Editing a nanobody against ribonuclease VapC

The target is the bacterial ribonuclease VapC.

Target sequence: MRPILLDTNAYSDFMQGVADIVEIIALADRIYLSSTVLGELLSGFAVGKREAQNRLELTKFLRSPRVEILSITDSTADFYATIYANLRRKGRPIPTNDMWIAASAMECGAILITRDQHFAHIENLRLGQTAADIMP

Starting nanobody, numbered sequentially along the chain: QLQLVETGGGLVKPGGSLRLSCVVSGFDLSLYSLAWVRQAPGKELEWVSDIFTLLDSIYYADSVKGRFTISTDNAKNTLYLQMSSLKPEDTAVYYCARGGIGNSGGMDYWGQGTQVTVSS

Modelled complex:
């Protein structure tokens, strides 16, 4: 089974108990958060009113043996450059953070769990929203 | 209809053992974070241990590591706390609690508590 990588909204949907994401998390063997997604989560917590609670919840999530944080490396940057070039040729700009999230997913061969439609413009990126999307 | 009921408290001598049980109803305990939280007389609540079976996650406070074991039995809808090598400072009311998925800091359902007294 391929690993999954959660975008920021997919993590938040899990915390709200959204049924499709709960099922994906229950079935996945390996769950990634990229450093970019972690940064988006922590910055949102820092400007919100429930930072301590939100950080505790994230800490508990990260304690799972199936969950791993991915670092950004020079290998990640190669994927990023390919994504950037392809999107520029298409005239389809997307946010810089989303290009890094996609780069991390492609580097580790993961299915990116997201409901954001702009990822569909990225060639060779595996996308998922349901348990059917992550099954071999 | 959602309930958490603790049992198994009592008086025990230092070095002794107890098993606390928390029988739950109204939800699938494997889908939620479940915790044991205790309150000693005149003290603040202390987070003892939690388990989140969906993510294969278990936590212990440093004060109880190696002495306490948290577990579940889904067939019996029961959360356990096996306590061993008990000390007088473990004397407290012990509560089981449930958070939502991802709502661990704000446990939204609590049992009534069970008294544990460790005394000569």

All structures and binding effects described here come from computation, not experiment.

The first mutant carries D56G, in the binder's CDR2 loop. Introducing this edit is predicted to lower affinity for the target sharply. In the starting design, D56 rests against target P65 and forms a salt bridge with target R66. Glycine has neither the bulk nor the charge for these contacts, and the mutant cannot be placed reliably on the target. The aspartate therefore appears to be an anchor, although glycine may also loosen the loop. The starting design remains the current lead.

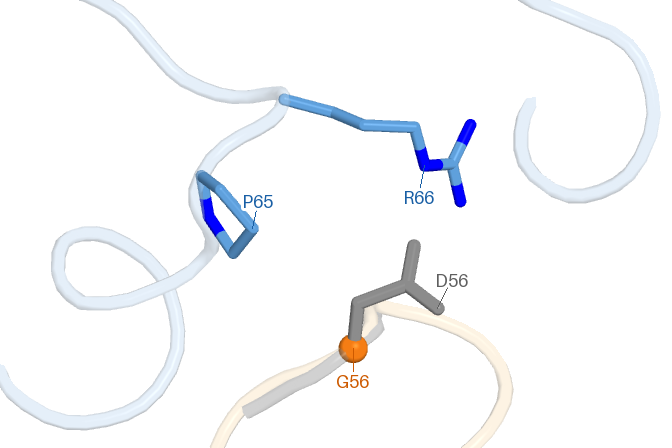
Binder edit D56G near target P65 and R66, with the old side chain in gray, the new in orange and target residues in blue. Each close-up shows one of several predicted models, with close polar atoms joined by dashes; the text goes by what most predictions agree on, which may be fewer bonds.

The next mutant combines D56G with I101G and G102P in CDR3. According to the prediction, these edits make the binder far worse at holding the target. Besides removing the salt bridge, they delete the isoleucine side chain that lies against target G17 and stiffen the backbone beside target M15. No dependable binding mode emerges. Since D56G alone is so damaging, this says little about the CDR3 edits.

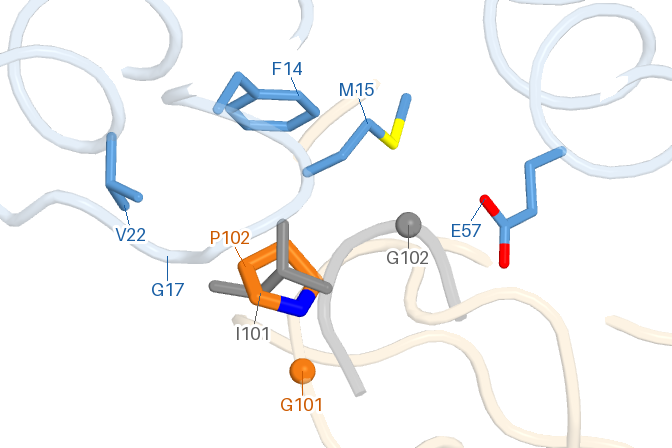
G102P and I101G, laid onto the earlier design's pose, near target F14, M15 and G17.

For I101G, G102P and G105L, all in CDR3, the model indicates impaired binding. D56 is intact, but the side chain against target G17 is again gone, and leucine replaces a glycine that grazes target Q53, L56 and E57. The loop may lose both packing and flexibility, though the mutant's placement is too uncertain to tell.

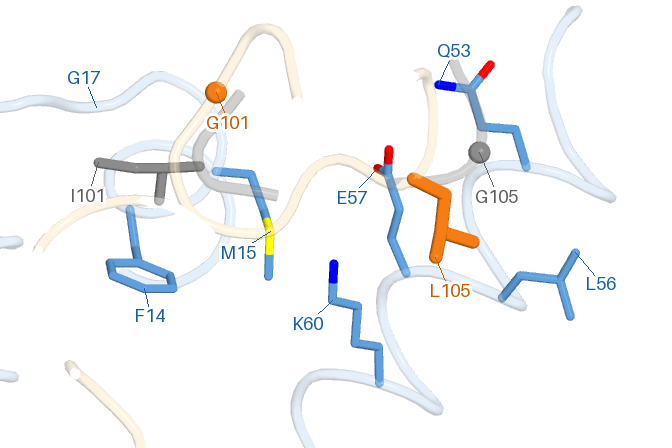
G105L and I101G near target G17, Q53, L56 and E57.

Introducing Y59E in CDR2 with N103H and S104L in CDR3 lowers the predicted affinity. Binder position 59 trades packing against target R63 for a salt bridge to it, while binder D50 loses its own bridge to R63. H103 makes only glancing contact, and L104 presses against target E57 and K60, which serine only brushed. One ion pair may simply displace another at the cost of the tyrosine's packing, but no edit is tested alone.

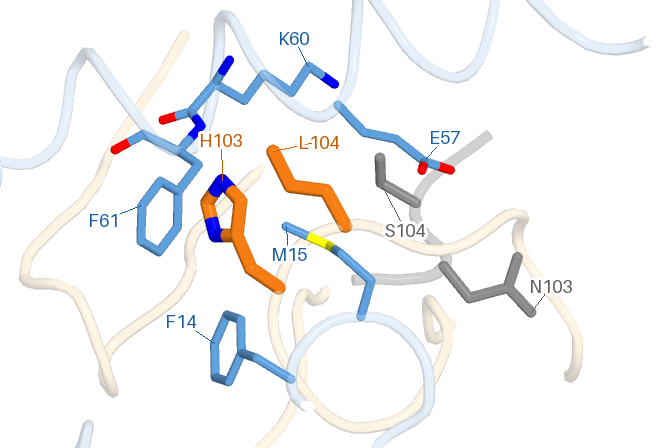
N103H and S104L near target M15, E57 and K60, with the old binder laid onto the new pose.

According to the prediction, D50S, S104A and G106I make the binder much worse at holding the target. Serine cannot reproduce the salt bridge from D50, in CDR2, to target R63. The two original CDR3 residues only skim target Q53, E57 and K60. The lost charge is a plausible cause, but without a trustworthy complex, crowding by the isoleucine cannot be excluded.

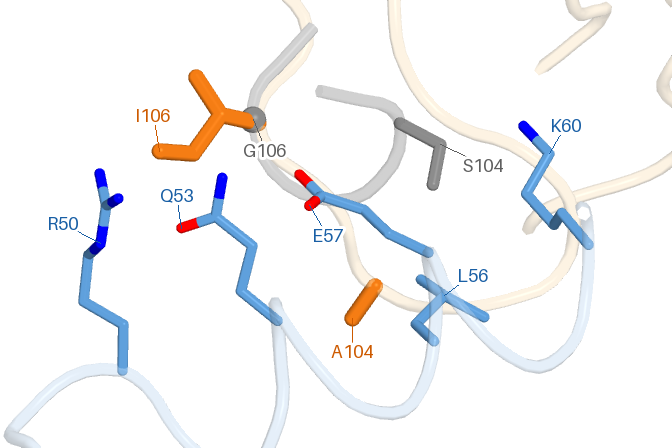
S104A and G106I, laid onto the earlier design's pose, near target Q53, E57 and K60.

For G106K alone, the model gives essentially unaltered binding. Lysine, like glycine, only brushes target Q53, so this CDR3 position seems to have room for a long, charged side chain. The edit is not kept.

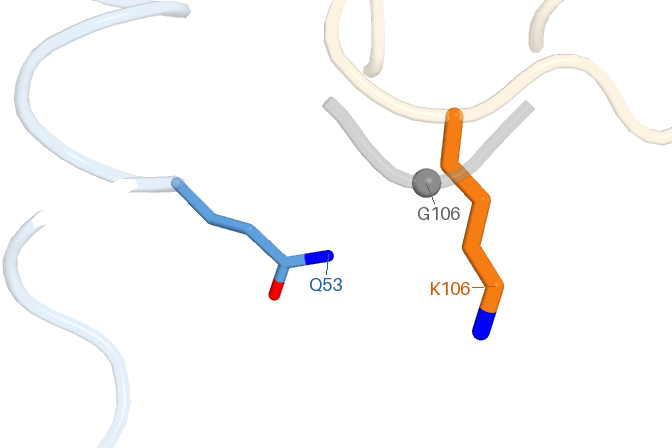
G106K beside target Q53.

Introducing F52L, L54I and S57K into CDR2 greatly lowers the expected affinity. In the current lead, F52 and L54 both lie against target F14, and L54 also meets target A26 and hydrogen-bonds through its backbone to target R66. Their replacements remain hydrophobic but differ in shape, while K57 brings positive charge toward target K60 and R63. Poor fit or repulsion could each explain why no reliable complex is found.

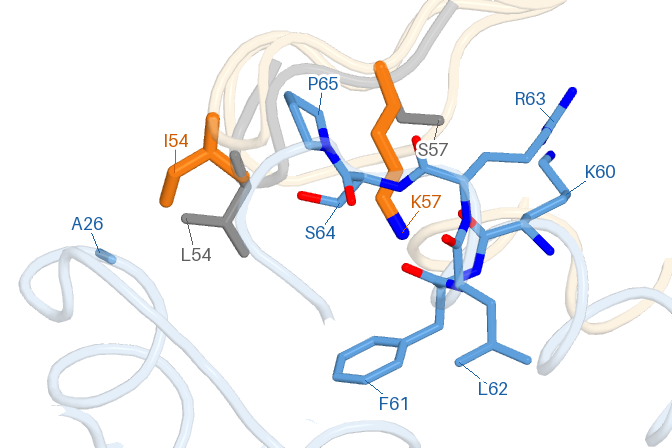
L54I and S57K, laid onto the earlier design's pose, near target A26, K60, R63 and S64.

According to the prediction, I101P makes the binder neither appreciably better nor worse at holding the target. The isoleucine's packing against target G17 gives way to light contacts along target F14 to G17, while binder L54 gains contact with target I25. Loss and gain may cancel, and the starting design is still the current lead.

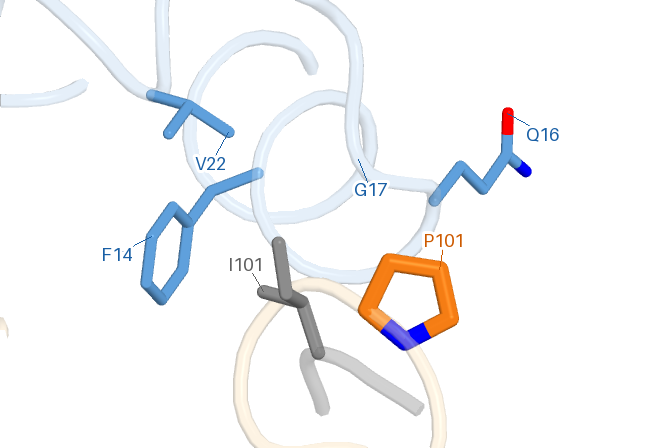
I101P near target F14, Q16, G17 and V22.

For I101P together with N103G and G106R, the model indicates improved binding. Binder N103 only grazed target E57, whereas G103 forms a hydrogen bond between its backbone and that of target F14. Having no side chain, glycine may let the loop approach closely enough for this bond. P101 rests on target G17, R106 lightly touches target Q53 and E57, and L54 again reaches target I25. The new bond is an attractive explanation, but the gain belongs to the combination, which becomes the current lead.

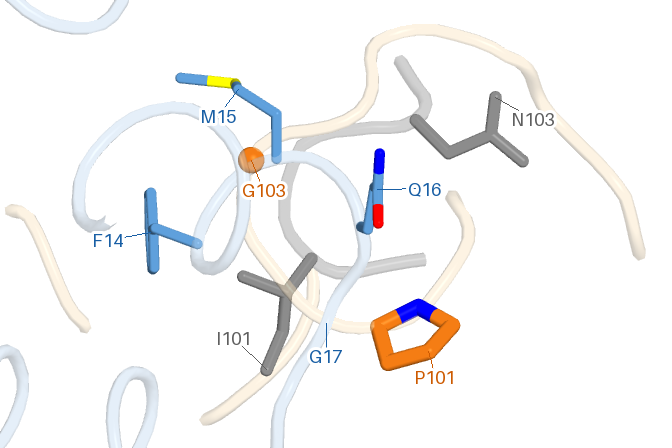
I101P and N103G near target F14, M15, Q16 and G17, with the old binder laid onto the new pose.

Introducing G102P, G103N and G105L into this lead lowers its predicted affinity. The new side chains all find partners: P102 lies against target F14 and G17, L105 against target L56 and K60, and N103 against target M15 and K60, with a hydrogen bond to the backbone of target E57. However, the backbone hydrogen bonds from binder G103 to target F14 and from binder G105 to target E57 disappear. Added packing apparently does not repay that loss, and the edits are dropped.

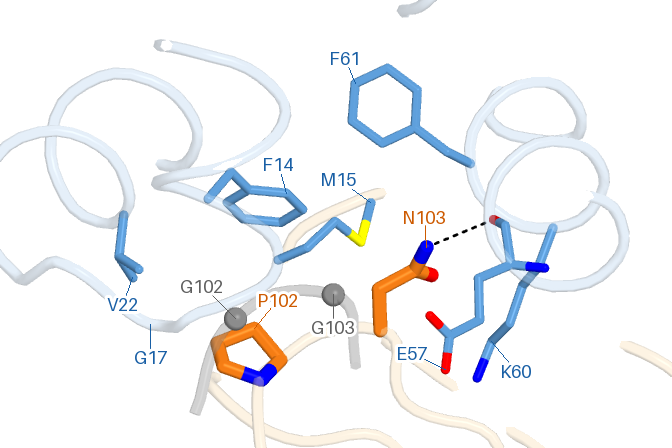
G103N and G102P near target F14, M15, G17, E57 and K60.

According to the prediction, S33Y, Y59L and G105A make the binder better at holding the target. In CDR1, S33 had no lasting contact, but tyrosine reaches target K60. A105 also meets K60 and, unlike leucine, preserves the backbone hydrogen bond to target E57. L59 retains the packing against target R63. Lysine and arginine have hydrocarbon stems that suit nonpolar neighbors, so covering K60 plausibly contributes. All three edits pass into the current lead.

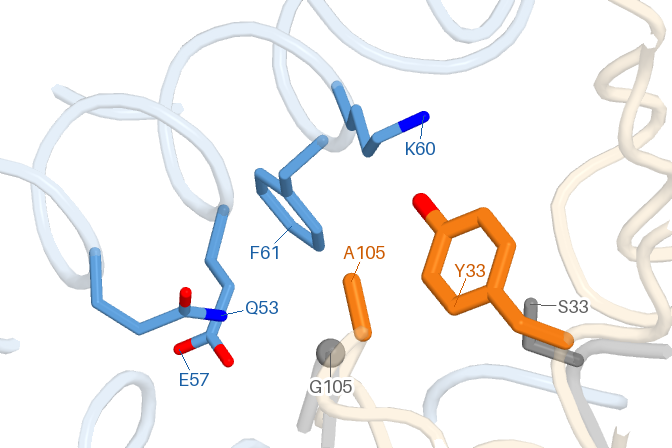
G105A and S33Y near target Q53, E57, K60 and F61.

For L54Y, P101S and G102W, the model gives severely impaired binding. Binder L54 occupies a hydrophobic patch formed by target F14, I25 and A26, while P101 and G102 skim the surface around target F14 and G17. Two large aromatic side chains may overfill this region, though the mutant yields no dependable structure to confirm it. The current lead stands.

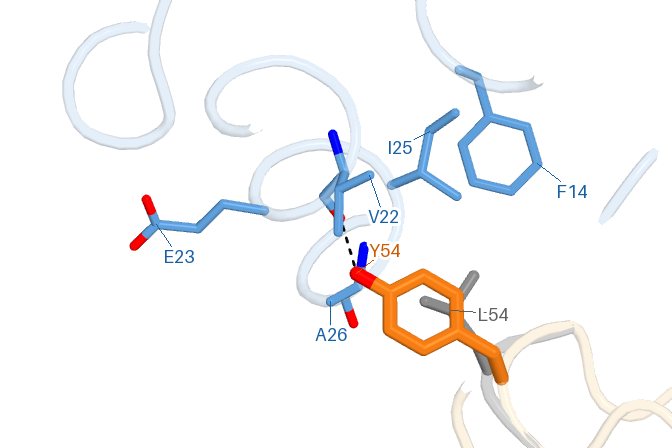
L54Y near target F14, I25 and A26.

Introducing L54I, L55H and A105E is expected to lower affinity steeply. Binder L55 normally nestles against target F14, F61 and S64, with a backbone hydrogen bond to S64. Histidine is more polar, isoleucine reshapes the neighboring contact, and glutamate puts negative charge beside target E57. Any of these could be responsible, since the mutant has no convincing placement. None is kept.

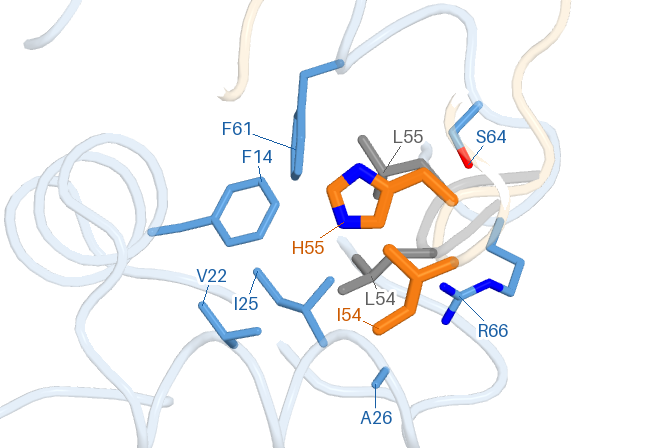
L55H and L54I, laid onto the earlier design's pose, near target F14, I25, F61 and S64.

According to the prediction, D56W, S104Y and R106L make the binder far worse at holding the target. Tryptophan cannot form the salt bridge to target R66, and the other edits alter light contacts with target M15, Q53 and E57. The binding mode becomes uncertain and the mutant is set aside. Both a tiny and a bulky replacement for D56 now accompany large losses, consistent with a need for its charge.

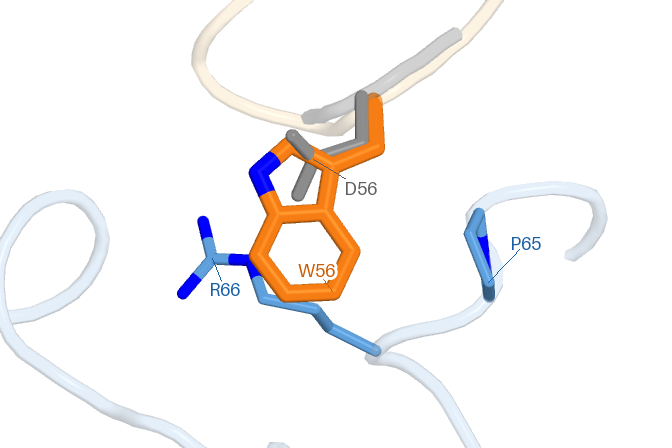
D56W beside target P65 and R66.

For G102Y, G103V and S104K, the model indicates greatly impaired binding. These edits enlarge three consecutive CDR3 residues where the current lead brings its backbone up to target F14. Branched valine may hinder the conformation that glycine allows at position 103, but no reliable complex is available to show this. The current lead is unchanged.

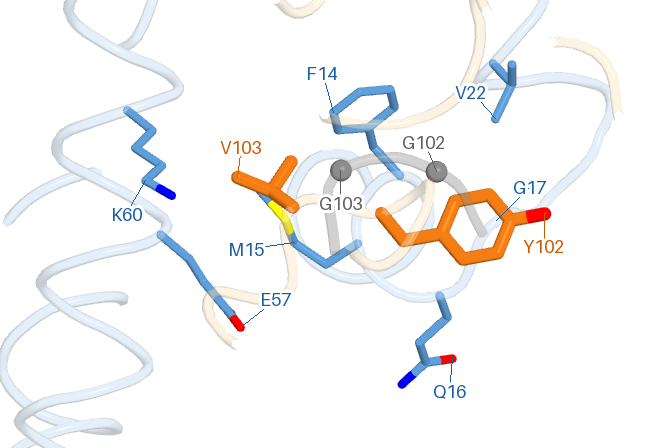
G102Y and G103V near target F14, M15, G17 and V22.

Introducing L55K, D56Y and G103Y lowers the computed affinity drastically. Lysine puts a charge where leucine met target F14 and F61, Y56 gives up the salt bridge to target R66, and Y103 adds bulk at the backbone bond to target F14. Disturbing these sites together probably explains the absence of a credible binding mode. The edits are discarded.

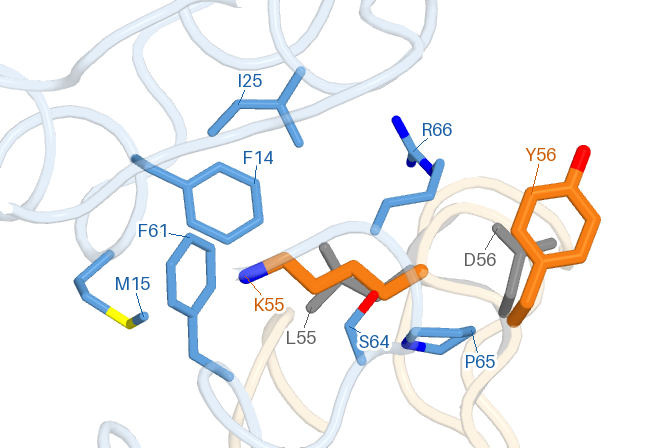
L55K and D56Y, laid onto the earlier design's pose, near target F14, F61, P65 and R66.

According to the prediction, S57T makes the binder better at holding the target. This CDR2 serine has no persistent contact in the current lead, whereas threonine rests against target R63 and S64. Its extra methyl group probably fills a small gap without the positive charge of the lysine tried earlier. Here the gain can be assigned to a single edit, and it is kept.

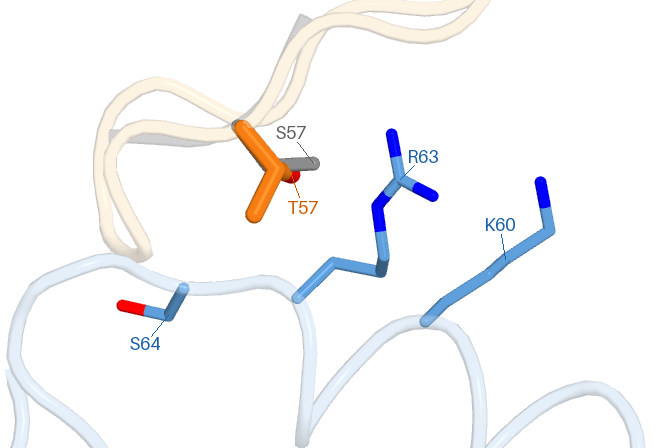
S57T near target K60, R63 and S64.

This mutant is the best design overall and is predicted to bind far better than the start, with a confidently modelled interface. It carries S33Y, S57T, Y59L, I101P, N103G, G105A and G106R.

Final sequence: QLQLVETGGGLVKPGGSLRLSCVVSGFDLSLYYLAWVRQAPGKELEWVSDIFTLLDTILYADSVKGRFTISTDNAKNTLYLQMSSLKPEDTAVYYCARGGPGGSARMDYWGQGTQVTVSS

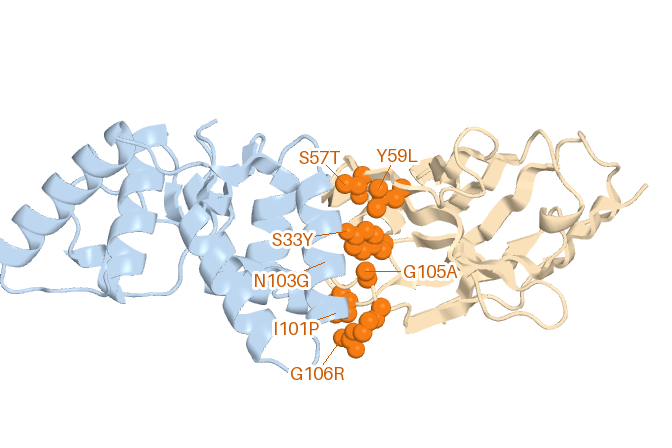
The final complex, with the target in pale blue, the binder in pale orange and side chains that differ from the start as orange spheres.

The predictions favor a binder anchored by CDR2. Its hydrophobic F52, L54 and L55 gather around target F14, with the leucines extending to target I25, A26 and F61. Acidic residues flank them: binder D56 pairs with target R66, and binder D50 with target K60 in the final design, having started with R63. Binder Y33, T57 and L59 add uncharged packing across target K60, R63 and S64. Of these positions, 56 and 57 have the most direct support, from single edits.

In CDR3, the predictions favor small residues that let the backbone form hydrogen bonds, with glycine at 103 facing target F14 and alanine at 105 facing target E57. Proline is tolerated at 101, as is a long basic side chain at 106, where arginine finally rests against target Q53. The predictions argue against removing D56 and, on the weaker evidence of combined edits, against removing D50, reshaping or adding polarity to the hydrophobic CDR2 cluster, placing positive charge at 57, or crowding positions 102 to 105 with large side chains.